Designing a helical minibinder for an LHH domain-containing protein

The starting design was a 76-residue minibinder that laid its first and third helices against the target, an LHH domain-containing protein from Gammaproteobacteria. All structures and changes in binding described here came from computation, and none was measured.

Target sequence: MGRPAGFGGCSSKYQPEEVLGRKVYKNTEDILPGKPEFVDSSVHPSVKSKVADGWTNVDLMKKGYAPIGPDGKQMNLHHIIGKEPGPMVEVVSSTHKKHHKALHGLIEDGNSFRNNAKLDYQYNRFRKDYWKSRSLDFL

Starting binder sequence: MSYSKSEERRIKYALDLIFLILLPSFSKRLARRFKRIVKRMYEEAKYSESVRQFLESVLELGLRFNAIAEAERAAQ

Here is the predicted structure of the unmutated complex.
């Protein structure tokens, strides 16, 4: 594994990178490659069963699943300005709990790309490919 | 002609996220300056720019401020 650029220098938790044609602020601290230490009860049963069978976060990402973060939930790949395609950030799912109602309003806005079937399909496909690509950062 | 309630909600959500992403890497002085400029940009934008244009401008400012913050840390 290569050393971070700027040895002994700065490191922001969120680092912008170009990934598959999009600017993504990668979370440099909250994704660990090994087996998740705990999985929250709200996580989809198929992901919970894979972790119970010994899958690591890298194994999950190789198959296009979002990895389990420190809150025991899958990491969220979130559109910063609600535009598809557009800039995105990796956030711990519970990070916005205080503001969760306000944060979900972007998705429920009548201008949400989720209401456009073509854009929604495009994003869902990108998300799977994104995590597959992201897995390579941990090998 | 100002932003609608829906547009203001979109802006609030996006700014909360942008601040969450960027402000921890800023000194307190730099963070206050960033917020002040964003507030001024908002007051001007609500009469002349779409929500998307405004938020793109804020992210662009954030990249410049991130470079300043990085330079400050490297000088320490």
């Amino acid at each position: 594994m290569g050393r971070p650029a700027g040895f002994g220098g700065c490191s922001s938790k969120y680092q912008p990178e170009e990934v598959l044609g999009r600017k993504v602020y990668k979370n440099t601290e909250d994704i660990l490659p090994g087996k998740p230490e705990f999985v929250d009860s709200s996580v989809h049963p198929s992901v919970k069963s894979k972790v119970a069978d010994g899958w690591t976060n890298v194994d999950l990402m190789k198959k296009g699943y979002a990895p389990i973060g420190p809150d025991g939930k899958q990491m969220n790949l979130h559109h910063i300005i609600g535009k598809e395609p557009g800039p995105m950030v990796e956030v711990v799912s519970s990070t916005h709990k205080k503001h969760h109602k306000a944060l979900h309003g972007l998705i429920e806005d009548g201008n949400s790309f989720r209401n456009n079937a073509k854009l929604d399909y495009q994003y869902n496909r990108f998300r799977k490919d994104y995590w597959k690509s992201r897995s390579l950062d941990f090998l | 002609m100002s932003y609608s309630k829906s547009e203001e909600r979109r802006i609030k959500y996006a700014l909360d996220l942008i601040f969450l992403i960027l402000l921890p890497s800023f000194s307190k002085r730099l963070a206050r300056r960033f917020k002040r400029i964003v507030k001024r940009m908002y007051e001007e934008a609500k009469y002349s720019e779409s929500v998307r244009q405004f938020l793109e401008s804020v992210l662009e400012l954030g990249l410049r401020f991130n470079a300043i913050a990085e330079a400050e840390r490297a000088a320490q």

On binder helix 1, Leu17 and Ile18 rested against target Ile80, Ile21 met target Tyr14, Tyr25 and Val89, and Arg10 formed a salt bridge with target Asp109. On helix 3, Leu55, Glu56 and Leu59 lay along the target loop carrying Ile80, Ile81 and Pro87. Each step edited the parent sequence, meaning the best design up to that point.

Step 1 combined Y13R and L55K, and predicted affinity was lower. Binder Tyr13 had leaned on target Ala102 and Leu103, and binder Leu55 on target Ile81. The variant could not be placed reliably. Putting charges at two hydrophobic contacts may have been costly, though neither edit could be blamed alone. Both were dropped.

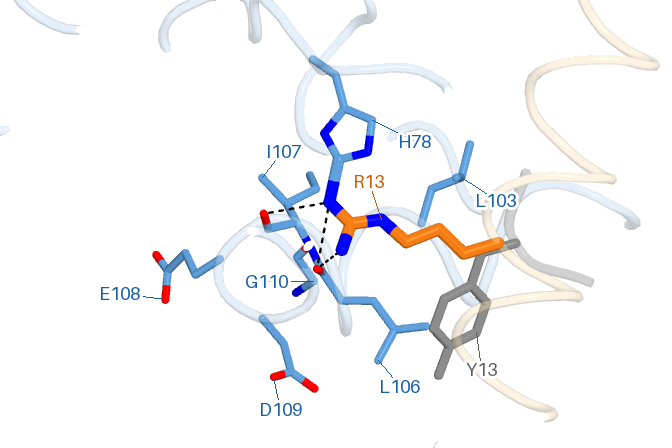
Y13R near target Leu103, Leu106 and Asp109, with the old side chain in gray, the new one in orange and target residues in blue. Throughout, dashed lines are the polar contacts of just the one model drawn; the text counts only contacts that most of the models share.

In step 2, L20A with L63I lowered predicted affinity. Binder Leu20, on helix 1, had touched target Thr95, while Leu63, on helix 3, had touched target Pro16. No dependable model of the complex emerged. Alanine is shorter than leucine and isoleucine branches nearer the backbone, so either could have loosened the fit. The starting design remained the parent sequence.

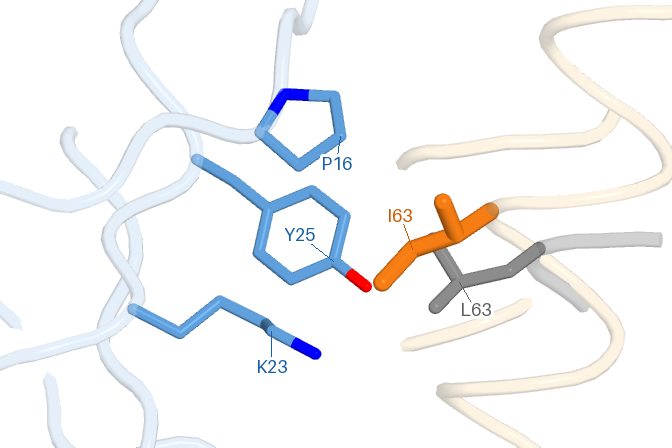
L63I beside target Pro16, Lys23 and Tyr25.

Step 3 paired Y13R with L63E and gave higher predicted affinity. Binder Glu63 exchanged leucine's contact with target Pro16 for a salt bridge to target Lys23. Binder Arg13 still touched target Ala102 but no longer Leu103, and binder Arg10 lost its bridge to target Asp109. The new charge pair was a plausible source of the gain, although the edits were not separated here. Both were carried forward.

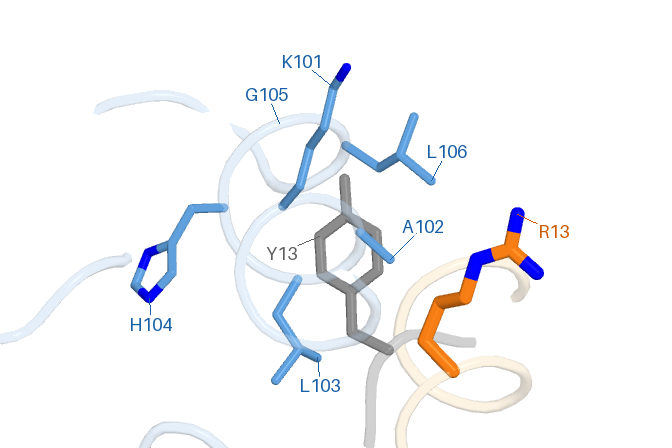
Y13R alongside target Ala102, Leu103 and Leu106.

With A14S and N66R in step 4, predicted affinity rose. Both original side chains had only grazed the target. Ser14, on binder helix 1, now hydrogen-bonded to the backbone of target Ile80. Arg66, on helix 3, hydrogen-bonded to target Gln15 and the Tyr14 backbone while lying against Pro16. An added polar anchor on each helix probably helped, but the binder also shifted and other contacts changed. Both edits entered the parent sequence.

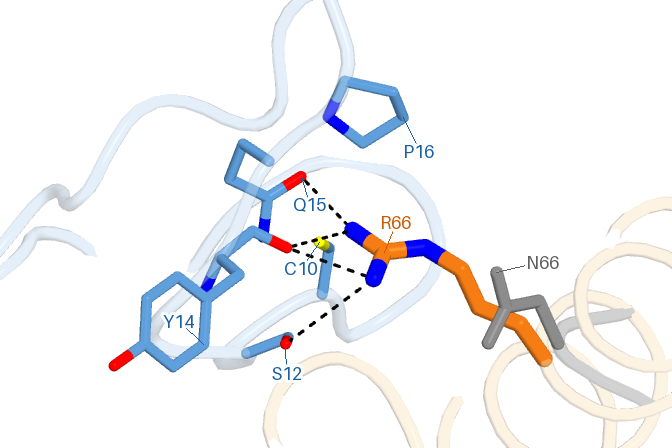
N66R near target Tyr14, Gln15 and Pro16, with the old binder superimposed on the new pose.

Step 5 introduced D16L and E70W, and predicted affinity was far lower. Binder Asp16, on helix 1, had hydrogen-bonded to target His99 and touched Lys97, whereas binder Glu70, on helix 3, had no lasting partner. Leucine's side chain cannot make that hydrogen bond, but the bulky tryptophan might also have interfered, and the variant's placement was too uncertain to tell. Neither edit was kept.

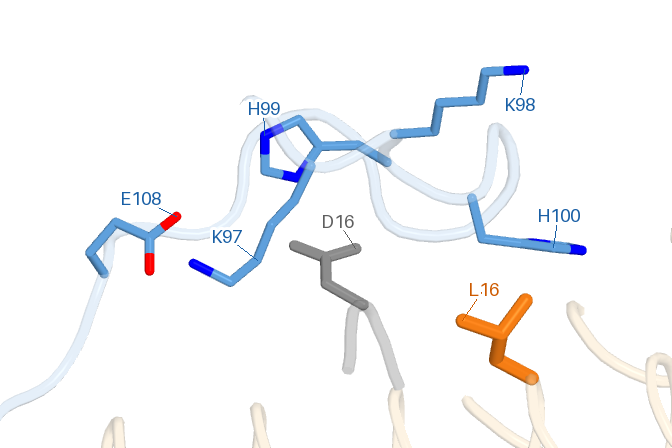
D16L near target Lys97 and His99, with the variant overlaid on the earlier design's pose.

K12R, in step 6, left predicted affinity about the same. Lys12 on binder helix 1 had hydrogen-bonded to target His99 and contacted Leu106, while arginine merely brushed target Leu103. This suggested that lysine's particular contacts contributed little. The parent sequence stood.

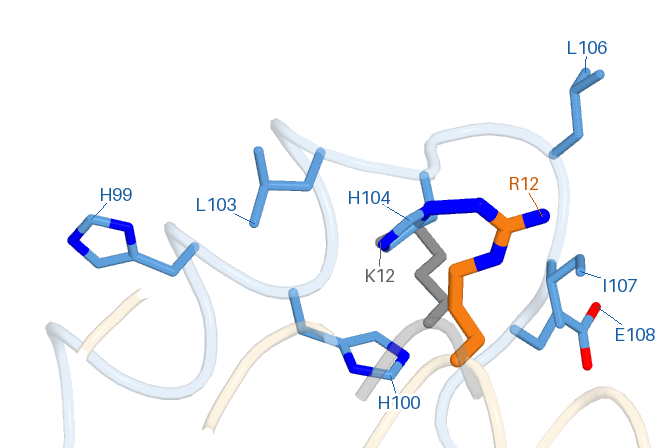
K12R with target His99, Leu103 and Leu106.

In step 7, R9W and D16Y sent predicted affinity far lower. Binder Arg9, on helix 1, had made no consistent contact, while binder Asp16 had bonded to target His99. The variant had no trustworthy docked arrangement. Two large aromatic groups may have disturbed the seating of helix 1, but their separate effects were unknown, and both were discarded.

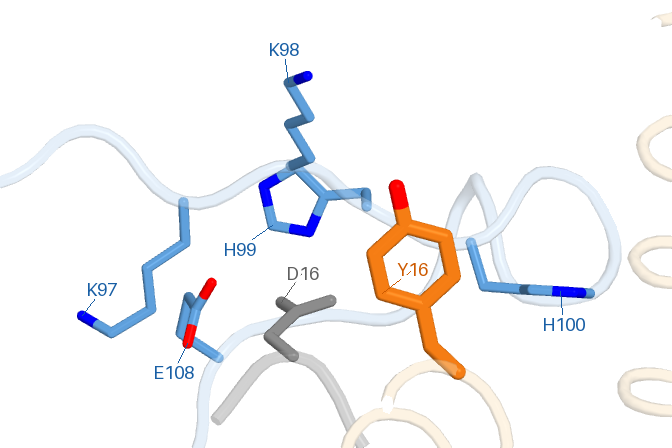
D16Y near target Lys97, His99 and His100, with the variant placed on the earlier design's pose.

Step 8 made the single edit L59P, for which predicted affinity was much lower. Binder Leu59 had rested on target Pro87 from within helix 3. Proline lacks the backbone amide hydrogen that a helix needs, so it probably distorted the helix as well as removing leucine's contact. The complex could not be modelled with confidence, and leucine stayed.

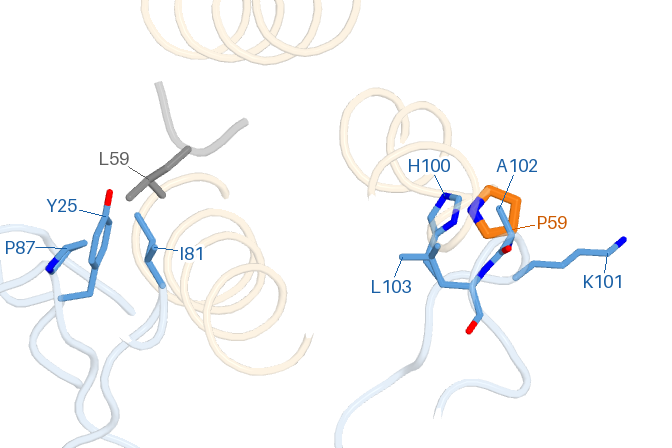
L59P with target Tyr25, Ile81 and Pro87, the variant superimposed on the earlier design's pose.

R52V and E70N together produced higher predicted affinity in step 9. Arg52, on binder helix 3, had held its positive charge close to target Lys83. Valine touched the same lysine without that repulsion and also met target Ile81. Binder Asn70, like the glutamate before it, had no regular partner. Elsewhere, binder Arg10 and Arg73 gained hydrogen bonds to the backbones of target Ile81 and Cys10, respectively. Relief of repulsion was a reasonable explanation, though valine was not tested alone. Both edits were retained.

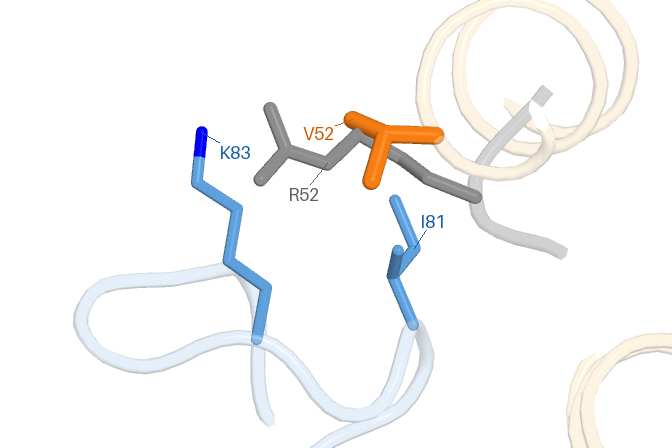
R52V next to target Ile81 and Lys83.

Step 10 tried L20Y with R73L, and predicted affinity hardly moved. Binder Tyr20 added a hydrogen bond to target Tyr14 and touched His99 in place of Thr95. On helix 3, binder Leu73 lost arginine's bond to the target Cys10 backbone, and the binder as a whole shifted. Gains and losses may have cancelled, so the value of either edit stayed unclear. Neither was adopted.

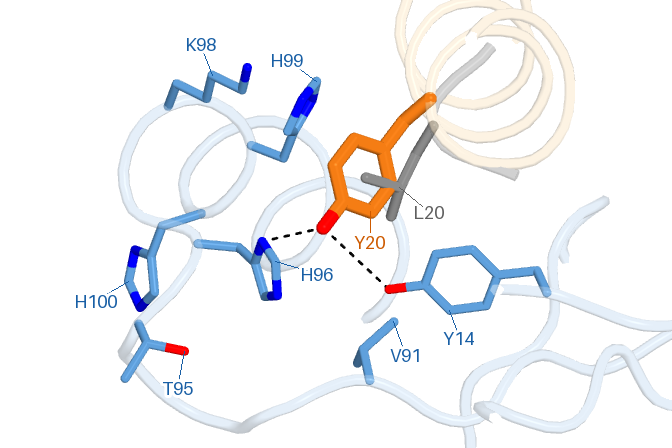
L20Y among target Tyr14, Val91, Thr95 and His99.

After Q76Y in step 11, predicted affinity was essentially unchanged. The binder's terminal residue went from skimming target Phe7 to skimming Arg3 and Pro4. An aromatic ring on this loop probably buried too little surface to matter, and glutamine remained.

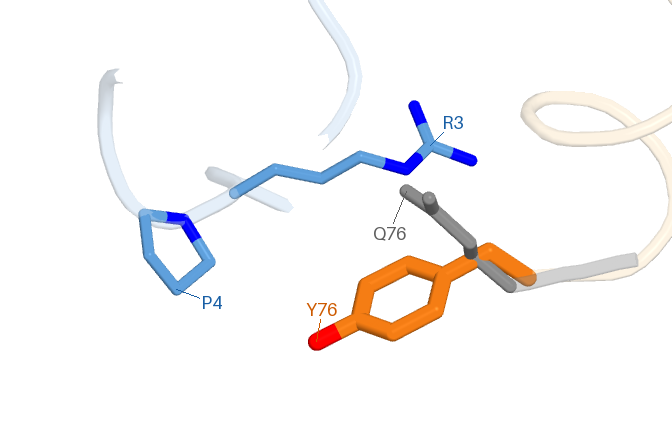
Q76Y near target Arg3 and Pro4, with the old binder overlaid on the new pose.

Step 12, A74F, made no appreciable difference to predicted affinity. Neither side chain at this helix 3 position engaged the target consistently, although the binder moved and its Arg13 reached target Leu103. Hydrophobic bulk without a partner apparently offered little, and the edit was set aside.

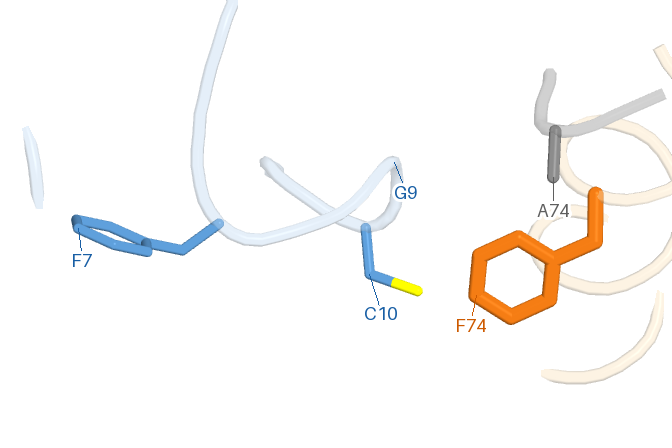
A74F with target Phe7, Gly9 and Cys10.

With D16S in step 13, predicted affinity stayed level. In the current parent sequence, binder Asp16 only grazed target His100, and serine made no persistent contact. Aspartate thus seemed dispensable in this setting, at least when replaced by another small polar residue. The parent sequence kept Asp16.

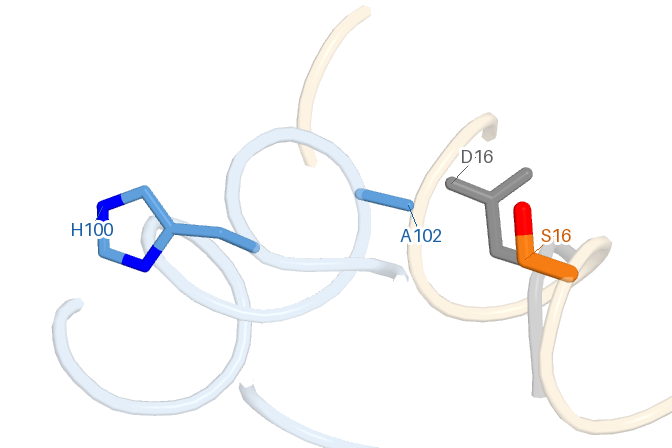
D16S near target His100 and Ala102.

Step 14 brought V52D and E63Y, and predicted affinity fell. Binder Asp52 stayed against target Lys83 but formed no salt bridge with it and lost valine's contact with Ile81. Binder Glu63 had by now been hydrogen-bonding to target Tyr25, whereas tyrosine only brushed that residue and Lys23. Either loss could have contributed, and a new bridge from binder Glu56 to target Lys83 evidently did not compensate. The pair was rejected.

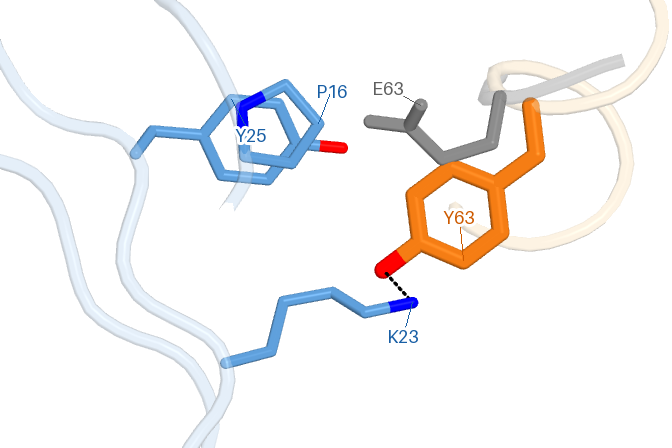
E63Y beside target Pro16, Lys23 and Tyr25.

In step 15, R13Y restored the starting residue, and predicted affinity was higher. Binder Arg13 had scarcely reached target Gly110. Tyrosine hydrogen-bonded to target His78 and nestled against His96, Leu103 and Leu106, a mixed patch that appeared to suit a ring tipped with a hydroxyl. This isolated edit also suggested that L63E had driven the gain in step 3. Tyr13 was carried forward.

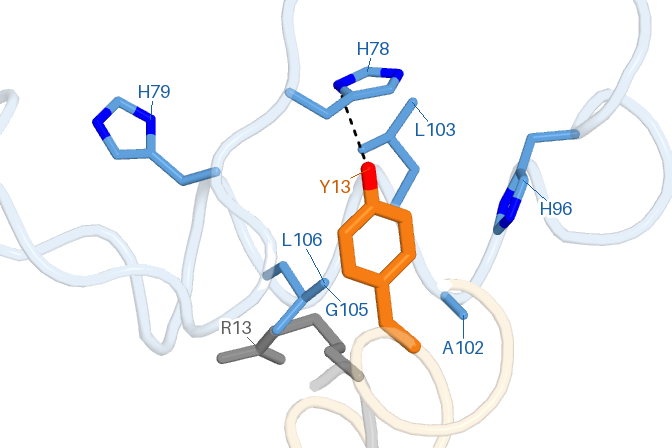
R13Y among target His78, His96, Leu103 and Leu106.

S6A and R66I, in step 16, yielded lower predicted affinity. Binder position 6, on helix 1, made only glancing contact with either side chain. Binder Ile66 still lay against target Pro16 but could not reproduce arginine's hydrogen bond to the Tyr14 backbone. Binder Asp16 also lost a bond to target His99 that had reappeared in the parent sequence. These polar losses offered a likely explanation, and neither edit was kept.

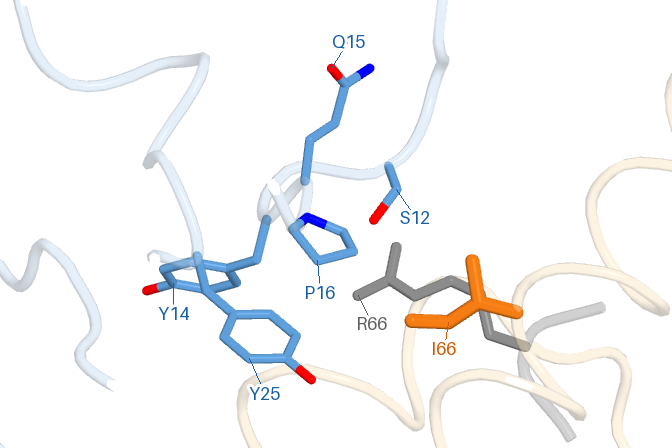
R66I near target Tyr14, Gln15 and Pro16.

Step 17 tested L22F, which raised predicted affinity. Leu22, on binder helix 1, had lacked a stable contact, but the larger phenylalanine reached target Tyr25. Binder Leu17 and Leu20 also gained contacts with target Val89 and Val91, respectively. The ring seemed to extend the hydrophobic interface and settle the helix against the target's strands. Phe22 joined the parent sequence.

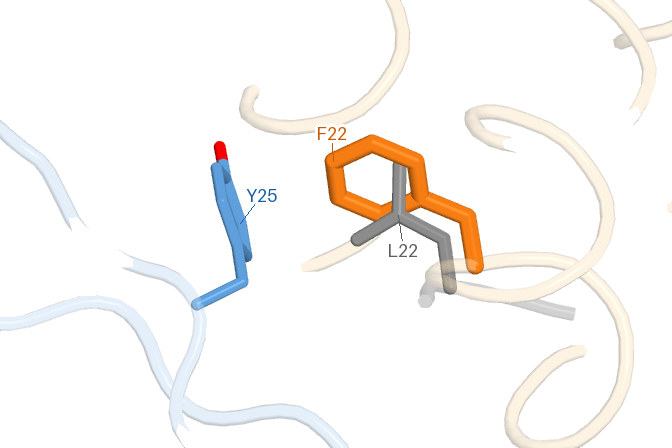
L22F beside target Tyr25.

For Y13T with D16L in step 18, predicted affinity was lower. Binder Thr13 still touched target Leu103 but lost tyrosine's hydrogen bond to His78 and its contact with His99. Binder Leu16 traded a hydrogen bond to target His99 for contact with Leu103. The contacts with target Val89 and Val91 disappeared too. Nonpolar packing apparently could not replace the lost interactions, though each edit's share was unresolved. Both were dropped.

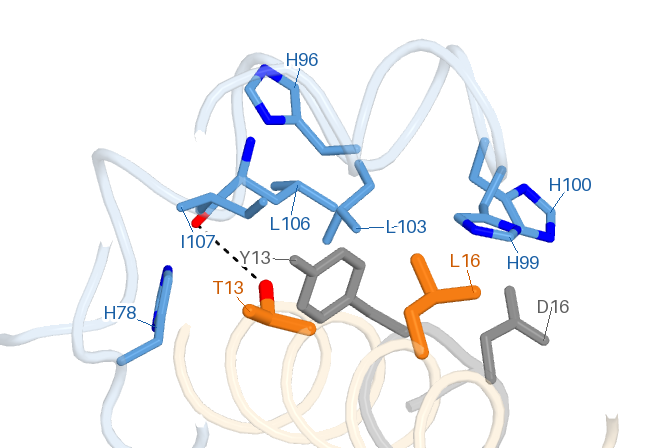
Y13T and D16L with target His78, His99 and Leu103.

R73M, in step 19, gave much the same predicted affinity. Binder Arg73 had lain against target Gly9, and methionine touched both Gly9 and Cys10. A long neutral side chain seemed to serve this loop as well as a charged one, and the parent sequence was left unchanged.

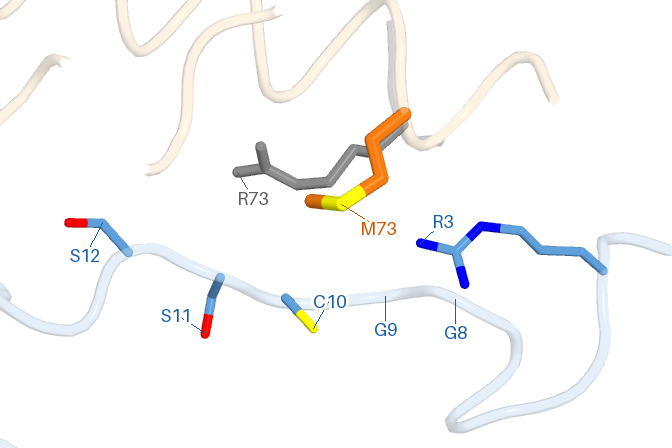
R73M alongside target Gly9, Cys10 and Ser11.

The best design overall came from step 17, with far higher predicted affinity than the start. It carried A14S, L22F, R52V, L63E, N66R and E70N, with position 13 back at tyrosine.

Final binder sequence: MSYSKSEERRIKYSLDLIFLIFLPSFSKRLARRFKRIVKRMYEEAKYSESVVQFLESVLELGERFRAIANAERAAQ

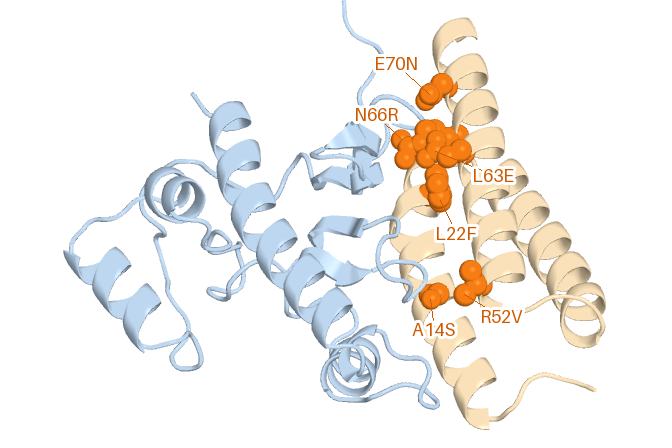
The whole final complex, with the target in pale blue, the binder in pale orange and side chains that differ from the start as orange spheres.

Taken together, the predictions favored two intact helices presenting a hydrophobic face to target Tyr14, Tyr25, Val89 and the loop bearing Ile80, Ile81 and Pro87. Binder Leu17, Ile18, Leu20, Ile21, Leu55 and Leu59 supplied that face. It was extended by an aromatic ring at binder position 22 and a small nonpolar side chain at 52, beside target Ile81 and Lys83.

Around this core, they favored side chains with specific hydrogen-bond partners: tyrosine at binder position 13 for target His78, serine at 14 for the target Ile80 backbone, glutamate at 63 for target Tyr25, and arginine at 66 for the target Tyr14 backbone. Binder Arg10 added bonds to the backbone of target Ile81 and Gly82, and binder Glu56 paired with target Lys83. Only the gains from Tyr13 and Phe22 were isolated by single edits. Binder position 16 accepted either small polar residue tried, while single edits at 12, 73, 74 and 76 mattered little.

The predictions argued most clearly against proline at binder position 59. Less directly, because the evidence came from paired edits, they discouraged charge at binder positions 52 and 55, large hydrophobic or aromatic groups at 16, a very short side chain at 20, and replacements at 63 or 66 that gave up the polar contacts around the core.